The target is an HK97 gp10 family phage protein from Agaricales, possibly a single domain of it.

Target sequence: MAGLVVDIVKGIQSAVKEDNTNRETFTTGVVAEGRRRWPEYNFVVCHVEHASQWDGIRGQDWDHRHEEVDIVVGGTIGYEIYYARSGIFQRVGDGGYINWAFAGNVQEKSFDGKTLRFASPV

Starting minibinder sequence: MEFKKLDPDAIFQIGLDDEEGILIMASLYKNGVEIKYYPKNSFEPVEVELSDEQKRLVKNLKKIALEYLKSQ

Predicted structure:
């Protein structure tokens, strides 16, 4: 599972060339490709402060990778990439398309849109 | 914390929010893609006049969703 995320990140990174367009392409691209390659998981990519409560066993039902991505001027930017069968994700930091994206079976959302409940996509 | 149920018939959603805090979700169905806009602090989607930035974001999400359908 971790190797799949690395392959997705590398594929997206090689295709992008501009700062904010790059970050949008990266966030949406990672979650879309993750869903295509591993349809039994939900995907969230997030650069900002967040919390999560994923169901089941880490390494089996969900996991997480930190990836440094060479898509910004002057260096890299770090993203946290989650894949999970089900659970809750809460964005705490700033929103926006450059900071987070998600894909999967979103069953519920909070009033402020910062917290999402995912069910199994299969 | 209170949650609002979203459409259970969607196969898959992909989403993000814009700089103004509007949550934009593309929902995939067997027969197509639907875009919904949720204002900050709202359970219900709305119809909005989109800025040029928001139109670009929506176009990108719709393209990704449609490409996903074709790959299935």
């Amino acid at each position: 599972m971790a190797g799949l995320v690395v392959d997705i990140v590398k594929g997206i990174q090689s295709a992008v060339k501009e700062d904010n367009t790059n970050r949008e392409t990266f966030t949406t691209g990672v979650v879309a490709e993750g869903r295509r390659r591993w349809p039994e998981y939900n995907f969230v990519v997030c650069h900002v402060e967040h919390a999560s409560q994923w169901d089941g066993i880490r390494g089996q039902d969900w996991d997480h990778r930190h990836e440094e991505v060479d898509i910004v001027v002057g260096g890299t930017i770090g993203y946290e990439i989650y894949y999970a069968r089900s659970g809750i994700f809460q964005r705490v930091g700033d929103g926006g398309y450059i900071n987070w994206a998600f894909a999967g079976n979103v069953q519920e959302k909070s009033f402020d849109g910062k917290t999402l409940r995912f069910a199994s996509p299969v | 914390m209170e949650f609002k149920k979203l459409d259970p018939d969607a196969i898959f959603q992909i989403g993000l929010d814009d700089e103004e805090g509007i949550l934009i979700m593309a929902s995939l169905y067997k027969n197509g893609v639907e875009i919904k806009y949720y204002p900050k602090n709202s359970f219900e989607p709305v119809e909005v006049e989109l800025s040029d930035e928001q139109k670009r974001l929506v176009k990108n999400l719709k393209k990704i969703a449609l490409e996903y359908l074709k790959s299935q």

All structures here are computed, and every statement about binding rests on prediction rather than experiment.

The first mutant, L6I+K40E, outperforms the starting design in silico. Position 6, in the binder's N-terminal loop, keeps its backbone hydrogen bond to target Q107, while its side chain goes from packing against target V106, Q107 and E108 to V106 and K109. Binder E40, in another loop, only grazes the target, where lysine had no lasting contact. The branched isoleucine may suit an extended backbone beside the target strand, though either change could be responsible. This mutant becomes the reference, on which subsequent changes are made.

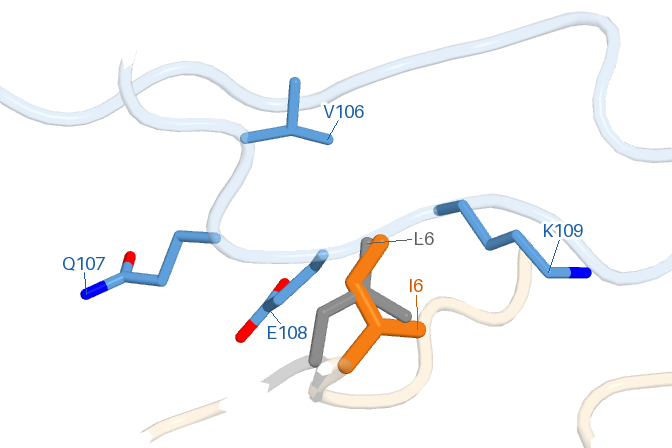
L6I beside target V106, Q107, E108 and K109, with the old side chain in gray, the new one in orange and target residues in blue. The close-ups each come from a single predicted structure, whose polar contacts are dashed; some don't hold up in repeat predictions, and the text doesn't count them.

L23I+F43L is much less likely to bind, by the model. In the binder's second strand, isoleucine 23 gives up leucine's contact with target F102 and meets G113 instead. Loop residue 43 still reaches target F111 but no longer S110. Both changes preserve hydrophobicity, so shape and reach probably matter here. Neither is kept.

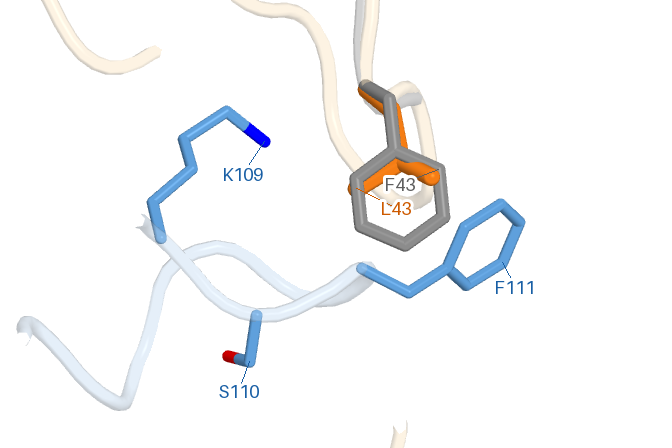
F43L with target K109, S110 and F111.

Predicted affinity is lower for E19I+S42Y+F43V+E53I, and the reference stands. Binder E19, in a loop, and E53, in the helix, both hydrogen-bond to target Y97, which isoleucine side chains cannot do. Binder Y42 lacks the backbone bond that serine made with target F111, and V43 falls short of target S110. The cost could arise at any of these positions.

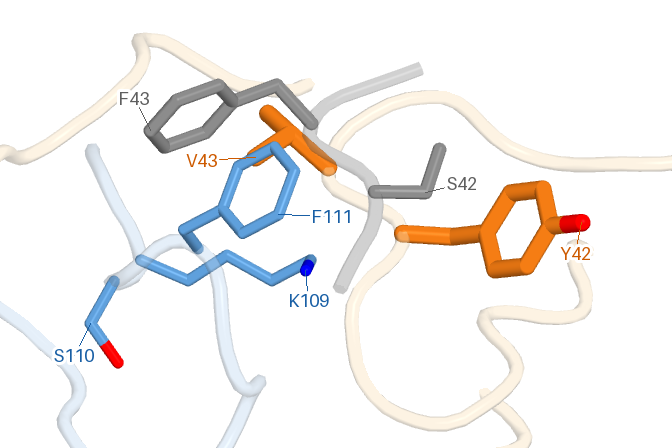
F43V and S42Y near target K109, S110 and F111.

S42W+N60Y underperforms the reference by a wide margin in silico and is discarded. Binder W42 retains the backbone bonds to target K109 and F111 without adding packing. On the binder helix, N60 lay loosely against target E24 and T28, whereas tyrosine packs against T25 and T28. Binder E19 also loses its packing with target Y97. The contacts hardly explain so large a drop, although the rings may be difficult to accommodate.

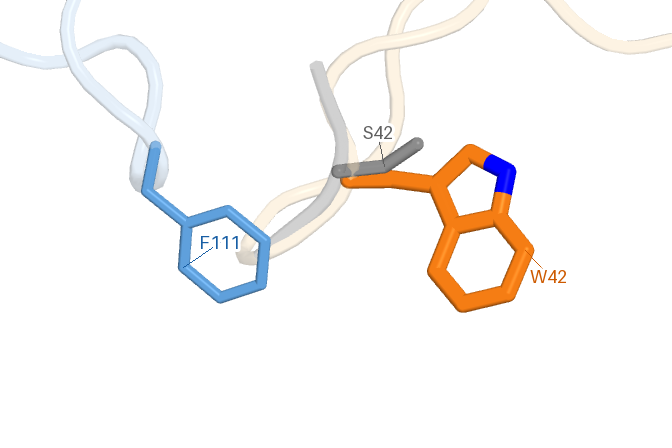
S42W next to target F111.

With F12L+D17S, predicted affinity is higher. Both positions lie in the binder's first strand. L12 packs against target G104, where phenylalanine met R35 and A103. S17 surrenders aspartate's salt bridge with target R91, but keeps the hydrogen bonds to G96, Y97 and W100 and adds a backbone bond to G96, as does neighbouring binder D18. A small polar side chain may let the strand settle closer, though the effect of F12L cannot be separated out. Both changes enter the reference.

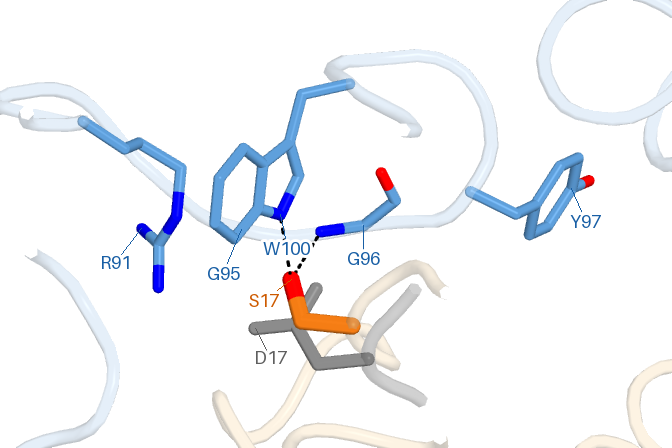
D17S among target R91, G95, G96, Y97 and W100.

L16A+N60K is less likely to bind than this reference, by the model, and is set aside. Shortening residue 16 in the binder's first strand preserves contact with target Y97 and A101 but removes it from T28. Binder K60 turns a hydrogen bond with target E24 into a salt bridge. An exposed ion pair often contributes little, and may not offset the lost hydrophobic bulk.

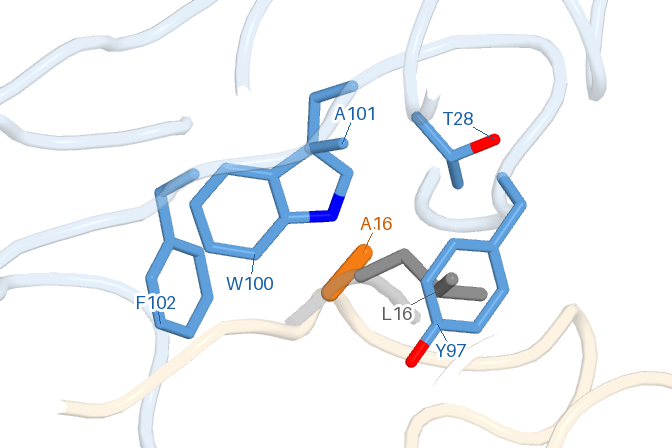
L16A with target T28, Y97, W100, A101 and F102.

For L12I+L23R, predicted affinity is far lower. Binder residue 12 meets target G104 as before. Arginine at binder position 23, however, abandons the rings of target W100 and F102 and brings a positive charge close to target R91. Lost packing and charge repulsion make L23R the likelier cause. The reference is retained.

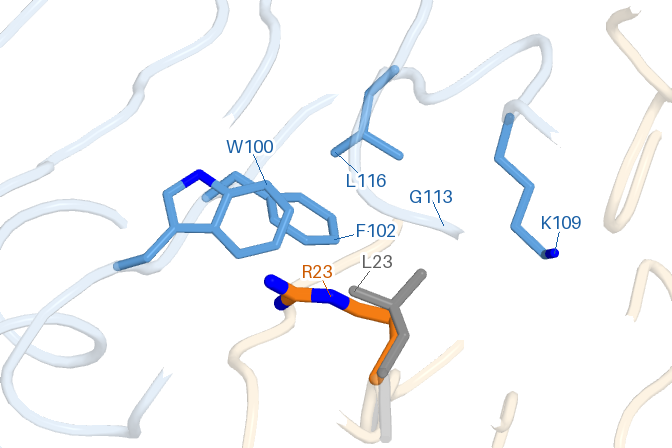
L23R with target W100, F102, K109, G113 and L116.

M1Q+K4E+G15Y+S71E strongly underperforms in silico and is not carried forward. At the binder's N terminus, Q1 loses methionine's packing on target S110 and T115, and E4 loses the backbone bond to target K109. Binder E71, at the helix end, drops serine's hydrogen bond to target R36. Binder Y15 keeps glycine's backbone bond to target F102 and adds packing on F102 and V106, yet binder I6 and Q13 each lose a contact with V106. The ring may crowd its neighbours.

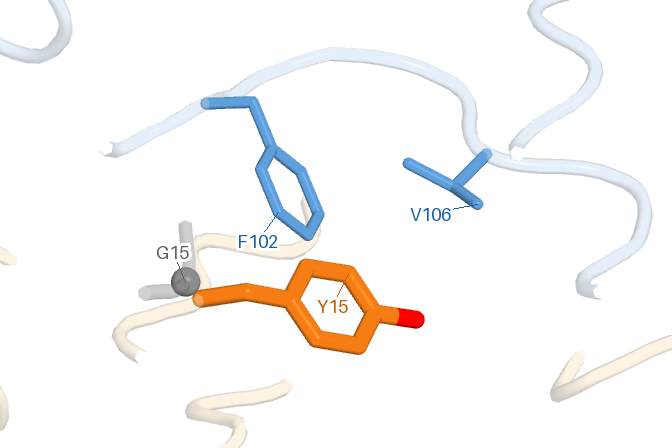
G15Y beside target F102 and V106.

The model rates I6Y+S17V much less likely to bind, leaving the reference in place. Binder Y6 holds the backbone bond to target Q107 but loses isoleucine's packing on V106 and K109. Binder V17 packs against target R91 and W100, with none of serine's hydrogen bonds to G96, Y97 or W100. Valine has no hydroxyl, and its branching may also disturb the backbone pairing.

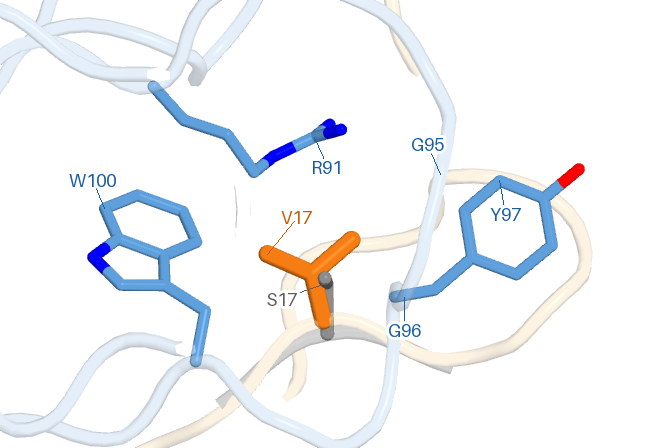
S17V among target R91, G95, G96, Y97 and W100.

Predicted affinity is also far lower with M1F+E67Y, which is dropped. Binder F1 stays on target T115 and trades S110 for Q90, while Y67 on the binder helix packs against target R36, which glutamate only brushed. Farther away, binder S17 and D18 lose bonds to target G96, and binder L16 leaves target T28. The local contacts offer no clear explanation, though a small shift of the whole binder is possible.

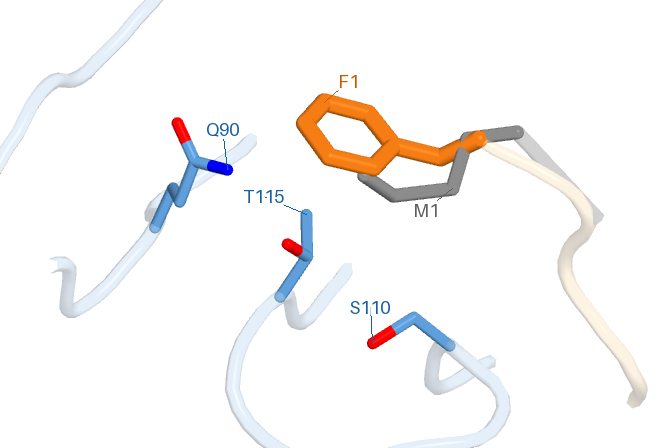
M1F with target Q90, S110 and T115.

E2G+K5L+I6Y+I14T falls far below the reference in silico and is rejected. In the binder's N-terminal loop, residue 2 remains marginal to the interface, L5 adds target K109 to its contact with E108, and Y6 again leaves target V106 and K109. In the first strand, T14 scarcely reaches target A103, against which isoleucine packed. The losses at 6 and 14 are plausible causes, and glycine may also loosen the loop.

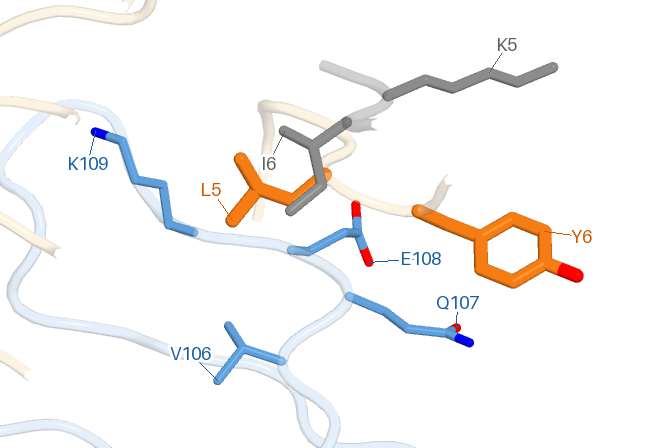
I6Y and K5L near target V106, Q107, E108 and K109, with the old binder laid onto the new pose.

I14V+L16A has lower predicted affinity, so the reference is unchanged. Binder V14 still packs on target A103, and binder A16 again keeps target Y97 and A101 while losing T28. Both mutants containing L16A do less well, suggesting that alanine underfills this site, although each carries another change.

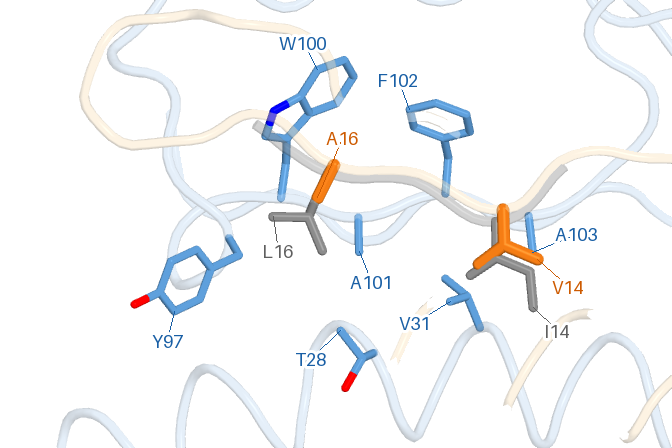
L16A and I14V with target T28, V31, Y97, W100, A101, F102 and A103.

E2K+F3L+F43W+Y68W is more likely to bind, by the model. Binder residue 2 stays peripheral. Binder L3 retains target E108, K109, T115 and R117, exchanging I88 for S110. Binder W43 covers target S110 and F111 as phenylalanine did, though without the backbone bond to K109. On the binder helix, W68 keeps packing on target R35, loses the hydrogen bond to it, and swaps R36 for A103. Binder L12 and I14 also reach target R35 and V31, respectively. Broad indole rings may bury more surface, but no single change can be credited. All four join the reference.

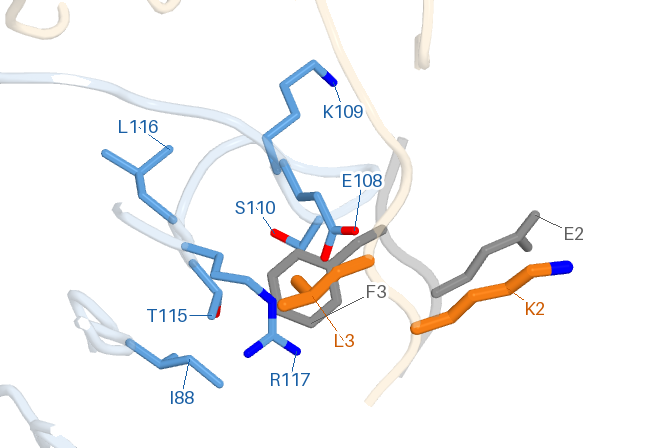
F3L and E2K with target I88, E108, K109, S110, T115, L116 and R117.

K5R+E53K performs about as well as the reference in silico and is not adopted. Binder residue 5 stays positive and moves from target E108 to Q107. Binder K53 both hydrogen-bonds to and packs against target Y97, just as glutamate did, which suggests that the sign of the charge matters little there.

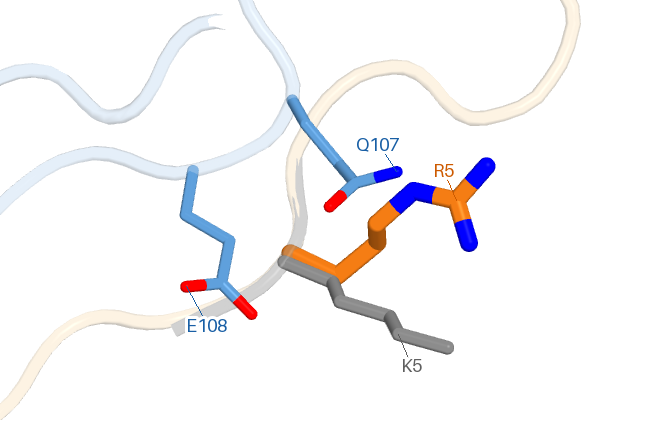
K5R beside target Q107 and E108.

L16R+E53G leaves predicted affinity essentially unchanged, and the reference stays. Binder R16 leaves target Y97 but keeps A101, packs against E24 and I98, and hydrogen-bonds to their backbones and to T27. Its long chain may supply the bulk that alanine lacked. Binder G53 loses contact with target Y97, so either that contact is dispensable or the arginine compensates.

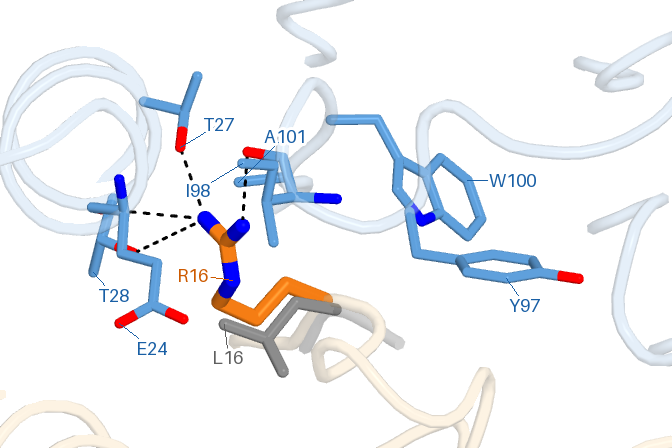
L16R among target E24, T27, T28, Y97, I98, W100 and A101.

By the model, I6F+Q13D is far less likely to bind, and it is not kept. Binder F6 preserves the backbone bond to target Q107 but packs on V106 and Q107 in place of K109. Binder D13, in the first strand, reproduces glutamine's contacts with target G104 and V106, while binder I64 and W68 lose target A32 and A103. These shifts explain the size of the drop poorly. An aromatic residue at 6 again accompanies a large loss, and aspartate, a poor strand former, may add to it.

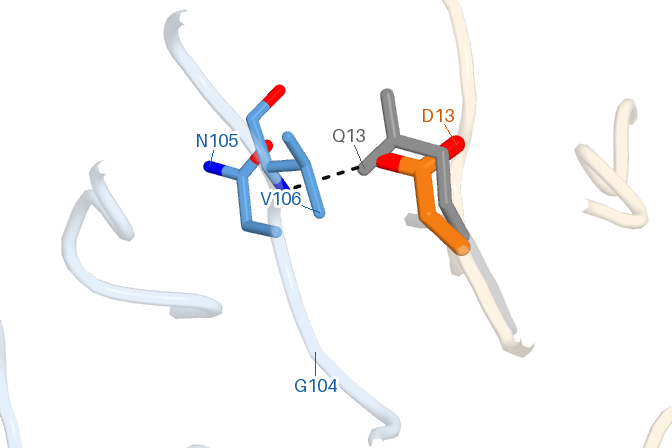
Q13D next to target G104, N105 and V106.

I14Q+L23Q underperforms markedly in silico and is also discarded. Binder Q14 loses target V31 and makes only glancing contact with A103. Binder Q23 hydrogen-bonds to the backbone of target G113 but leaves W100 and F102. Polar amides are probably poor replacements on these hydrophobic patches, and a new salt bridge between binder E40 and target R91 does not rescue the mutant.

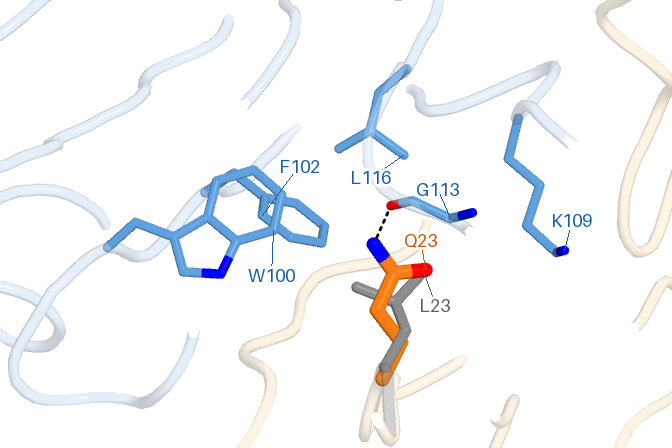
L23Q with target W100, F102, K109, G113 and L116.

The best design overall is the last reference, which carries E2K+F3L+L6I+F12L+D17S+K40E+F43W+Y68W. Its predicted affinity is far higher than that of the starting design, and its interface is modelled with confidence.

Final sequence: MKLKKIDPDAILQIGLSDEEGILIMASLYKNGVEIKYYPENSWEPVEVELSDEQKRLVKNLKKIALEWLKSQ

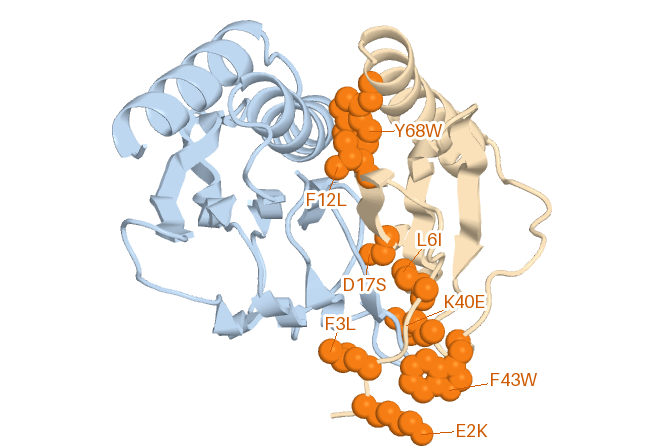
The final complex, with the target in pale blue, the binder in pale orange and side chains that differ from the start as orange spheres.

The predictions favor a binder that pairs its backbone with the target's, through binder residues 13, 15 and 17 to target G104, F102 and Y97, and residues 4 and 6 to target K109 and Q107. Since changes were always combined, the side-chain preferences are inferences. Along these segments, they point to isoleucine at binder position 6, glycine at 15, and a small hydrogen-bonding serine at 17 beside target G96 and W100.

Hydrophobic packing appears to complete the interface: binder I14 on target V31 and A103, binder L23 on target W100 and F102, and a large aromatic at binder 43 across target S110 and F111. Position 16 seems to need a long side chain, whether leucine or arginine. Binder L3, L12 and W68 are compatible with better predicted binding, R56 supplies a salt bridge to target E24, and positions 5 and 53 look tolerant.

The model disfavors mutants with aromatic rings at binder positions 6, 15 or 42, polar residues at 14, alanine at 16, valine at 17, or smaller aliphatic residues at 43. The same holds for every replacement tried for binder M1, N60 and L23, including a positive charge at 23 near target R91.